# Nanobody design against a RelE/StbE family toxin

The target is a RelE/StbE family addiction module toxin from a Hyphomonadaceae bacterium.

Target sequence: MKILWLESAYLDLIGQIDFIATQNPNAAIGQLEVIENAVDNLSHFPEIGRPRRVASTRELIIQSSPLIVVYRYKPRKKVVQIIRVLHGKQNYPK

Starting nanobody, numbered sequentially along the chain: QVQLVESGGGLVQAGGSLRLSCTASGYGFIFHVMAWYRQAPGKERELVAAIFSGGTKNYADSVKGRFTISRDNTKNTVSLQMDSLKPEDTAVYYCNARGFSSDGYQLGRFWGQGTQVTVSS

Co-folded model of the target and the binder:
């Protein structure tokens, strides 16, 4: 399964990690690794995220991170698209 | 394809200094984190220092005040200045870079082959 990042998602990730680095530098690398590993896992288990109201979209809740990964699974194309990386206390679009 | 090439390792007396350098060859990636890790015999690989695209630096407690990480974005180079070296710093040092492809937004994580640092007492 191929993982593709939309621009919105990589900008989200960079912004979230840079912010964490300014607040707690020791935590930033750990959070980046957690997110990278969780997204890599979607290449094997693309349906583990919970479904959202928008068709084909899911959100991956990560136990060891306040960040949530919003993605789309396209089974016919064997692609997972990473759409957003949001902080869990943010209200995010449906 | 991105290839990381480390240099600057070697044998040095305790109290001495070394400067490690790592250059990312190839294009099409923008790195938001560049870092140095090390692995001593019989130990797990550990983070030594990291530098983020925003300029923030992170250091392992064991090297704070002795090691300095820096990056030159024009050359895609990350460096580790290692001062006041101790025998405990003996390890293989690995360069690591994390970023995204500029044309496909693919996440990339790259490792160098490592460079040996040996600090004699």
């Amino acid at each position: 399964m191929k993982i593709l990042w939309l621009e919105s998602a990589y900008l989200d990730l960079i912004g979230q990690i840079d912010f964490i680095a300014t607040q707690n530098p020791n935590a930033a690398i750990g959070q980046l690794e957690v997110i990278e590993n969780a997204v890599d896992n979607l290449s094997h288990f693309p349906e583990i995220g919970r479904p959202r109201r928008v068709a084909s979209t899911r959100e991956l809740i990560i136990q060891s991170s306040p960040l949530i990964v919003v993605y789309r699974y396209k089974p016919r194309k064997k692609v997972v698209q990473i759409i957003r990386v949001l902080h869990g206390k943010q209200n995010y679009p449906k | 394809q991105v290839q990381l090439v480390e240099s600057g390792g070697g044998l040095v007396q305790a109290g001495g200094s070394l400067r490690l350098s790592c250059t990312a060859s190839g294009y099409g990636f923008i790195f938001h984190v560049m870092a140095w890790y090390r692995q001593a015999p019989g130990k797990e690989r550990e983070l030594v220092a990291a530098i983020f695209s925003g300029g923030t630096k992170n250091y392992a407690d064991s090297v704070k005040g002795r090691f300095t990480i820096s990056r030159d974005n024009t050359k895609n180079t990350v460096s580790l200045q290692m001062d006041s070296l101790k025998p405990e710093d003996t390890a293989v040092y690995y360069c690591n870079a994390r970023g995204f492809s500029s044309d496909g937004y693919q996440l990339g994580r790259f490792w160098g082959q490592g460079t040996q640092v040996t600090v004699s007492s």

All structures and changes in binding described here come from prediction, not measurement.

## Step 1

What do S53->N/G54->S/R98->Y, two replacements in the binder's CDR2 and one in CDR3, do together?

Computed binding stays about the same, so the starting design remains the parent sequence. Positions 53 and 54 contribute little before or after. R98 lies against target L32 and forms salt bridges with target E33 and E36. Tyrosine keeps the L32 contact and hydrogen-bonds to E36, while binder R109 trades its salt bridge with D40 for one with E33, which may compensate.

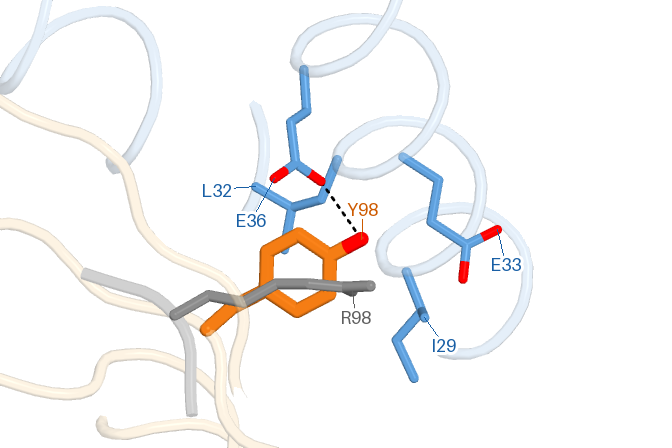
R98->Y near target I29, L32, E33 and E36, with the old side chain gray, the new one orange and target residues blue. These views use one predicted model apiece and draw its polar contacts as dashes; the discussion ignores those that don't recur across predictions.

## Step 2

How does F52->K in CDR2 fare?

It is predicted to impair binding severely and is dropped. F52 rests on target I17, A21, A28 and I29, a nonpolar patch well suited to an aromatic ring. With lysine, the complex cannot be modelled reliably, probably in part because burying a charge there is costly.

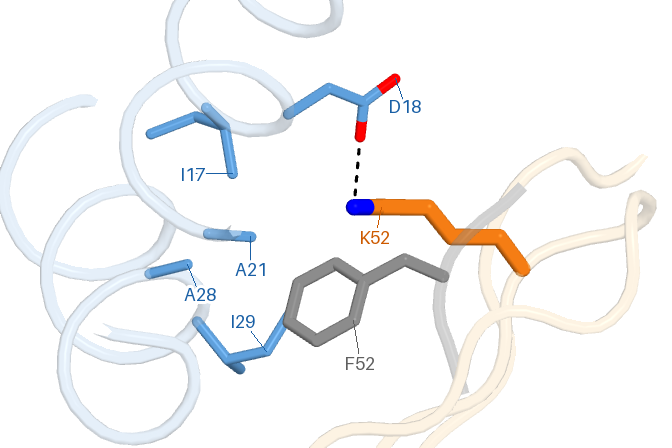
F52->K beside target I17, D18, A21, A28 and I29.

## Step 3

What follows from Y59->M in CDR2?

Affinity is expected to be essentially unchanged, and the parent sequence stands. Tyrosine only grazes target N26 and methionine makes no lasting contact, so little seems to be at stake.

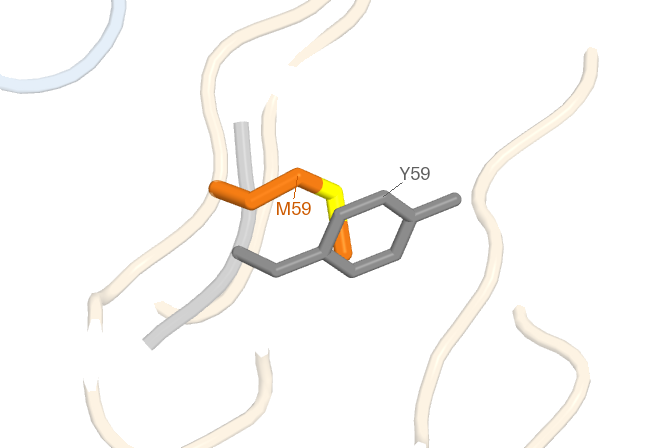
Y59->M, with no target residue near enough to draw.

## Step 4

What is the effect of N58->V/F100->L/L107->N, spanning CDR2 and CDR3?

Computed binding holds roughly level, and the set is not kept. V58 touches target P25 as asparagine did. L100 retains target W5 and Y10 but loses L13, and N107 only brushes target E36, against which leucine sat. Binder I30 and H32 gain hydrogen bonds to Y10, possibly offsetting these losses.

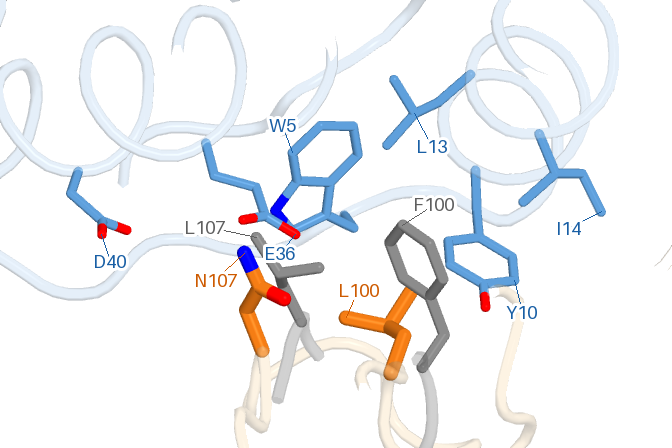
F100->L and L107->N with target W5, Y10, L13, I14, E36 and D40.

## Step 5

What happens with R98->Q in CDR3?

It is expected to reduce affinity, so arginine stays. Glutamine still reaches target L32 but, being neutral, cannot form the salt bridges with E33 and E36. Unlike in step 1, no new polar contact makes up for them.

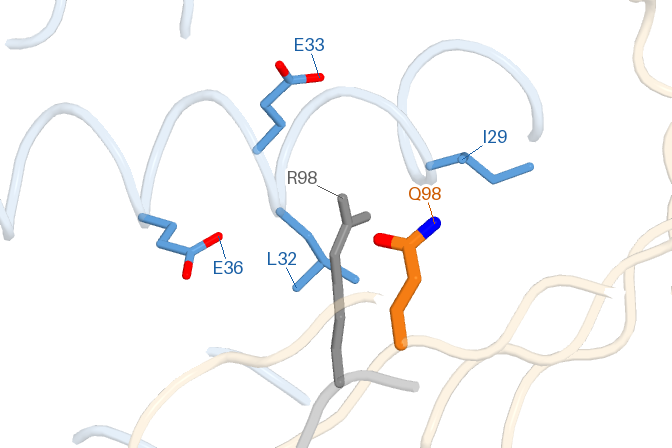
R98->Q near target I29, L32, E33 and E36.

## Step 6

How does R98->K at the same position compare with the parent sequence?

Computed binding goes down, and lysine is discarded. It preserves both salt bridges but loses contact with target L32. Together with step 5, this suggests that arginine supplies both nonpolar contact and polar pairing here.

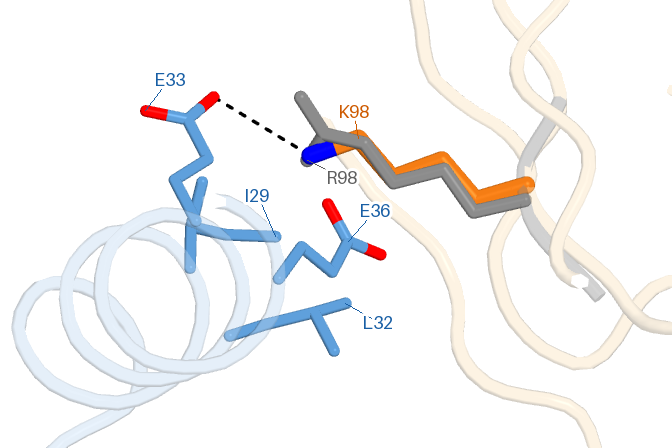
R98->K near target I29, L32, E33 and E36.

## Step 7

What does T56->S do in CDR2?

It is predicted to leave binding much as it was and is not adopted. Both side chains touch target A21, so threonine's extra methyl group appears dispensable.

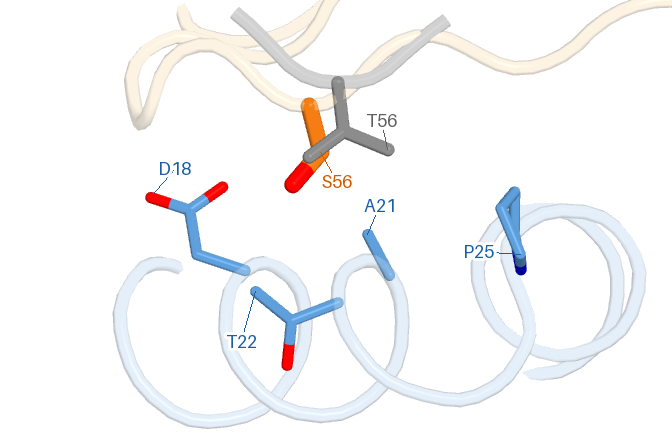
T56->S beside target D18, A21, T22 and P25.

## Step 8

What comes of Y105->D in CDR3?

Expected affinity hardly shifts, and the parent sequence is retained. Aspartate gives up the ring's contacts with target W5, E7 and Y10, but the main-chain hydrogen bond to W5, in a target strand, survives. That bond needs no particular side chain, which may explain the tolerance.

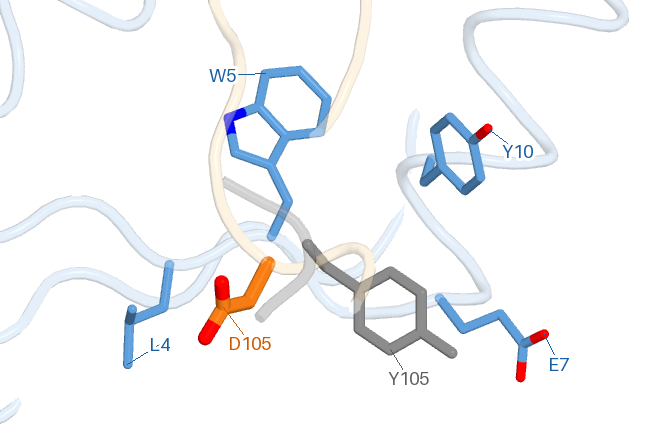
Y105->D with target L4, W5, E7 and Y10.

## Step 9

How does the CDR1 replacement H32->Y turn out?

Computed binding is about equal, so histidine stays. Tyrosine loses the contact with target I14 and finds no stable substitute. Elsewhere, the backbone of binder G54 gains a hydrogen bond to target D18, perhaps balancing the loss.

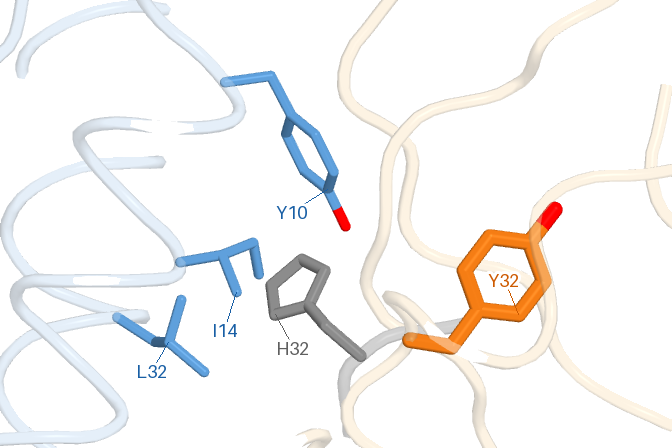
H32->Y near target Y10, I14 and L32.

## Step 10

What does A50->F in CDR2 bring?

It is predicted to impair binding and is set aside. Alanine touches target I29; phenylalanine reaches both I29 and A21, but binder F52 loses its own contact with I29. The new ring may be competing with its neighbor for the same surface.

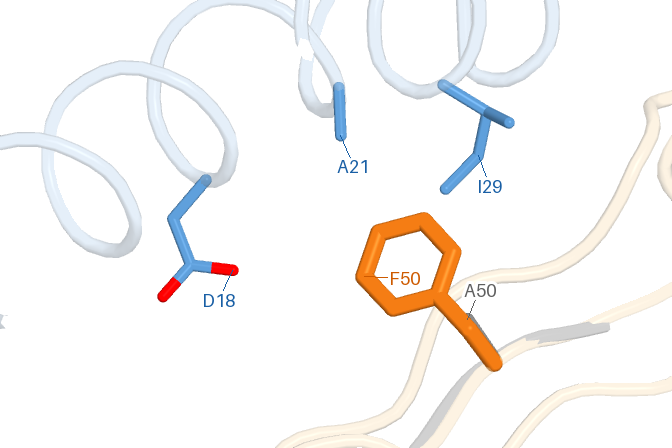
A50->F with target D18, A21 and I29, the old binder overlaid on the new pose.

## Step 11

What results from H32->W/A50->F/N58->S across CDR1 and CDR2?

Little change in affinity is expected, and none of the three is carried forward. W32 extends beyond target I14 to L13, I17 and L32, and hydrogen-bonds to D18. F50 meets target P25, N26 and I29, while S58 swaps its P25 contact for a hydrogen bond to N26. However, binder L47 and F52 lose I29, and binder F100 loses W5. Gains and losses plausibly cancel, though the individual effects cannot be separated.

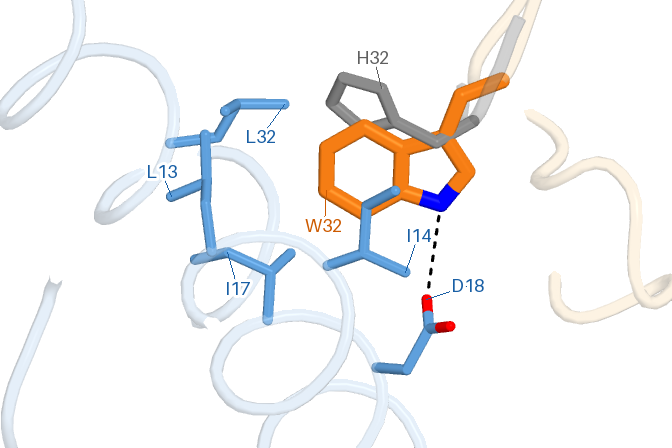
H32->W with target L13, I14, I17, D18 and L32.

## Step 12

What is the result of F100->I in CDR3?

It is predicted to improve binding and enters the parent sequence. Phenylalanine contacts target W5, Y10 and L13, whereas isoleucine keeps only Y10, so its own contacts do not explain the gain. Binder H32 now touches and hydrogen-bonds to Y10, and binder Q106 reaches target L4, although binder L107 leaves E36. The compact, branched side chain may let the loops settle better. Leucine brought no net gain in step 4, but was not tried alone.

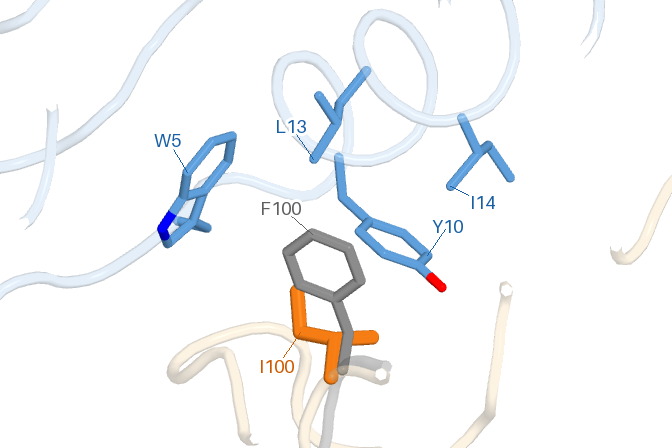
F100->I with target W5, Y10, L13 and I14.

## Step 13

How does R98->E in CDR3 affect the new parent sequence?

Computed binding goes down, and the replacement is not kept. The salt bridges with target E33 and E36 vanish along with the L32 contact, and glutamate puts a negative charge beside E36, where repulsion is likely. Binder R109 also stops resting against E36.

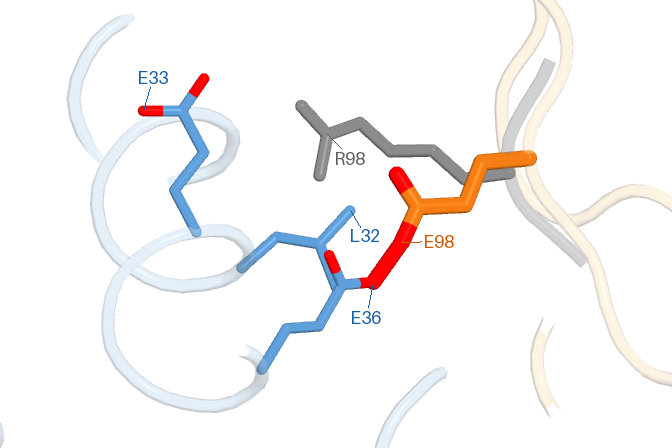
R98->E near target L32, E33 and E36.

## Step 14

What happens when CDR1 receives H32->I?

Isoleucine is expected to enhance affinity and joins I100 in the parent sequence. Histidine touches target Y10 and I14 and hydrogen-bonds to Y10; isoleucine instead nestles against target L13, I17 and L32. An aliphatic side chain probably suits this hydrophobic helical surface better than the rings tried here. Binder I30 takes over contact with Y10, binder F52 adds P25, and the main-chain bond to target W5 passes from binder Y105 to G104. Binder Q106 and L107 lose L4 and Y10, respectively.

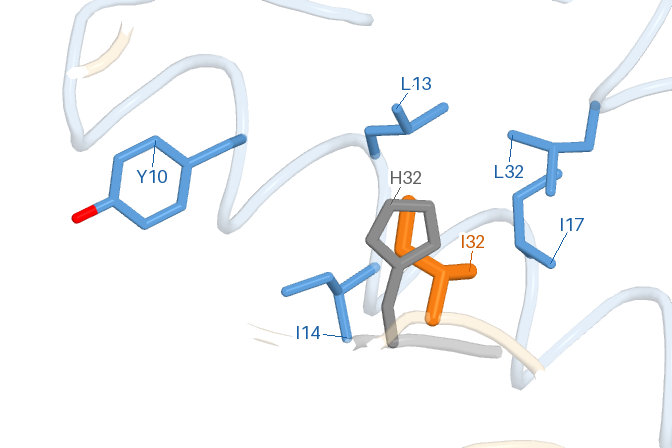
H32->I with target Y10, L13, I14, I17 and L32.

## Step 15

What do F52->L/G104->K/L107->D, in CDR2 and CDR3, do as a group?

Computed binding goes down sharply, so the parent sequence stands. L52 only skims the patch that phenylalanine covered. K104 lacks glycine's main-chain bond to target W5, which returns to binder Y105. D107 gives up leucine's contacts with target W5 and E36 and brings a like charge near D40, while binder R109 loses its salt bridge with E36. Any of these could contribute, and no single replacement can be blamed.

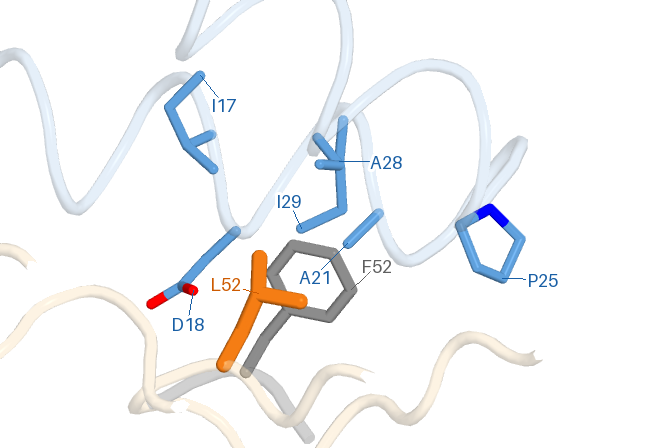
F52->L beside target I17, D18, A21, P25, A28 and I29.

## Step 16

What is the outcome of R98->E/S102->T/R109->A, all in CDR3?

The combination is predicted to improve binding and is carried forward. T102 lies against target Y10, which serine only grazed, and binder I30 and I32 both gain target I14. E98 loses arginine's salt bridges and sits near the like-charged target E36, but keeps the L32 contact that was lost in step 13. A109 gives up arginine's salt bridge with E36 and hydrogen bond to target N37.

Better nonpolar contact may outweigh these losses, though the contacts do not fully explain the result. R98->E was unfavorable alone in an earlier parent sequence, so the credit belongs only to the set.

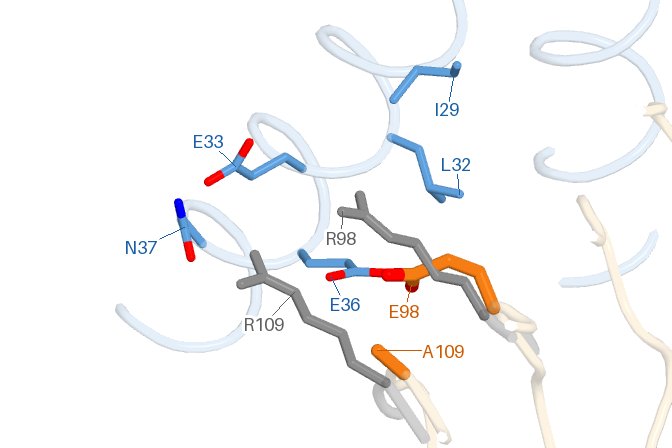
R98->E and R109->A with target I29, L32, E33, E36 and N37.

## The best design and what the target favors

The best design comes from step 16 and carries H32->I/R98->E/F100->I/S102->T/R109->A. It is predicted to bind far better than the start, with a confidently modelled interface.

Final sequence: QVQLVESGGGLVQAGGSLRLSCTASGYGFIFIVMAWYRQAPGKERELVAAIFSGGTKNYADSVKGRFTISRDNTKNTVSLQMDSLKPEDTAVYYCNAEGISTDGYQLGAFWGQGTQVTVSS

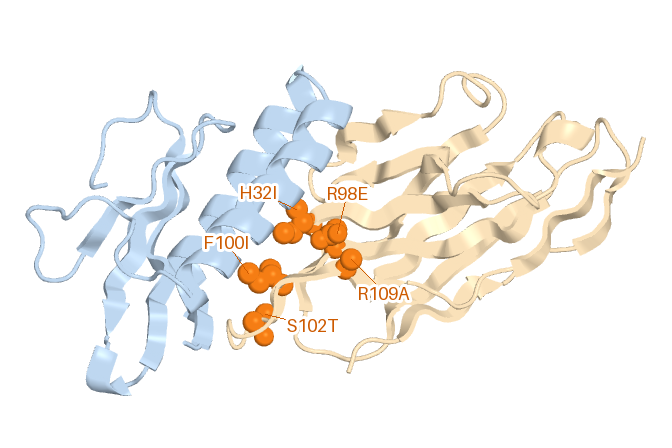
The final complex, with the target pale blue, the binder pale orange and side chains that differ from the start as orange spheres.

The predictions favor covering the target's nonpolar helical surfaces with well-fitted hydrophobic side chains. Binder position 52 suits phenylalanine, against target I17, A21, P25, A28 and I29. Position 32 suits isoleucine, against target L13, I14, I17 and L32, as does position 100, beside target W5 and Y10. Binder I30 and T102 also cover Y10, and L107 meets W5, L13 and E36.

At the edges, binder G104 makes a main-chain bond to target W5, binder S53 and G54 hydrogen-bond to D18, and binder N58 to N26. Positions 56, 59 and 105 tolerated the replacements tried.

The predictions disfavor lysine at binder position 52, a bulky ring at 50 on its own, and the combination of L52, K104 and D107. Arginine at 98 outperforms each single replacement tried, yet the best design does without its salt bridges to target E33 and E36, so that position is best judged together with the rest of CDR3.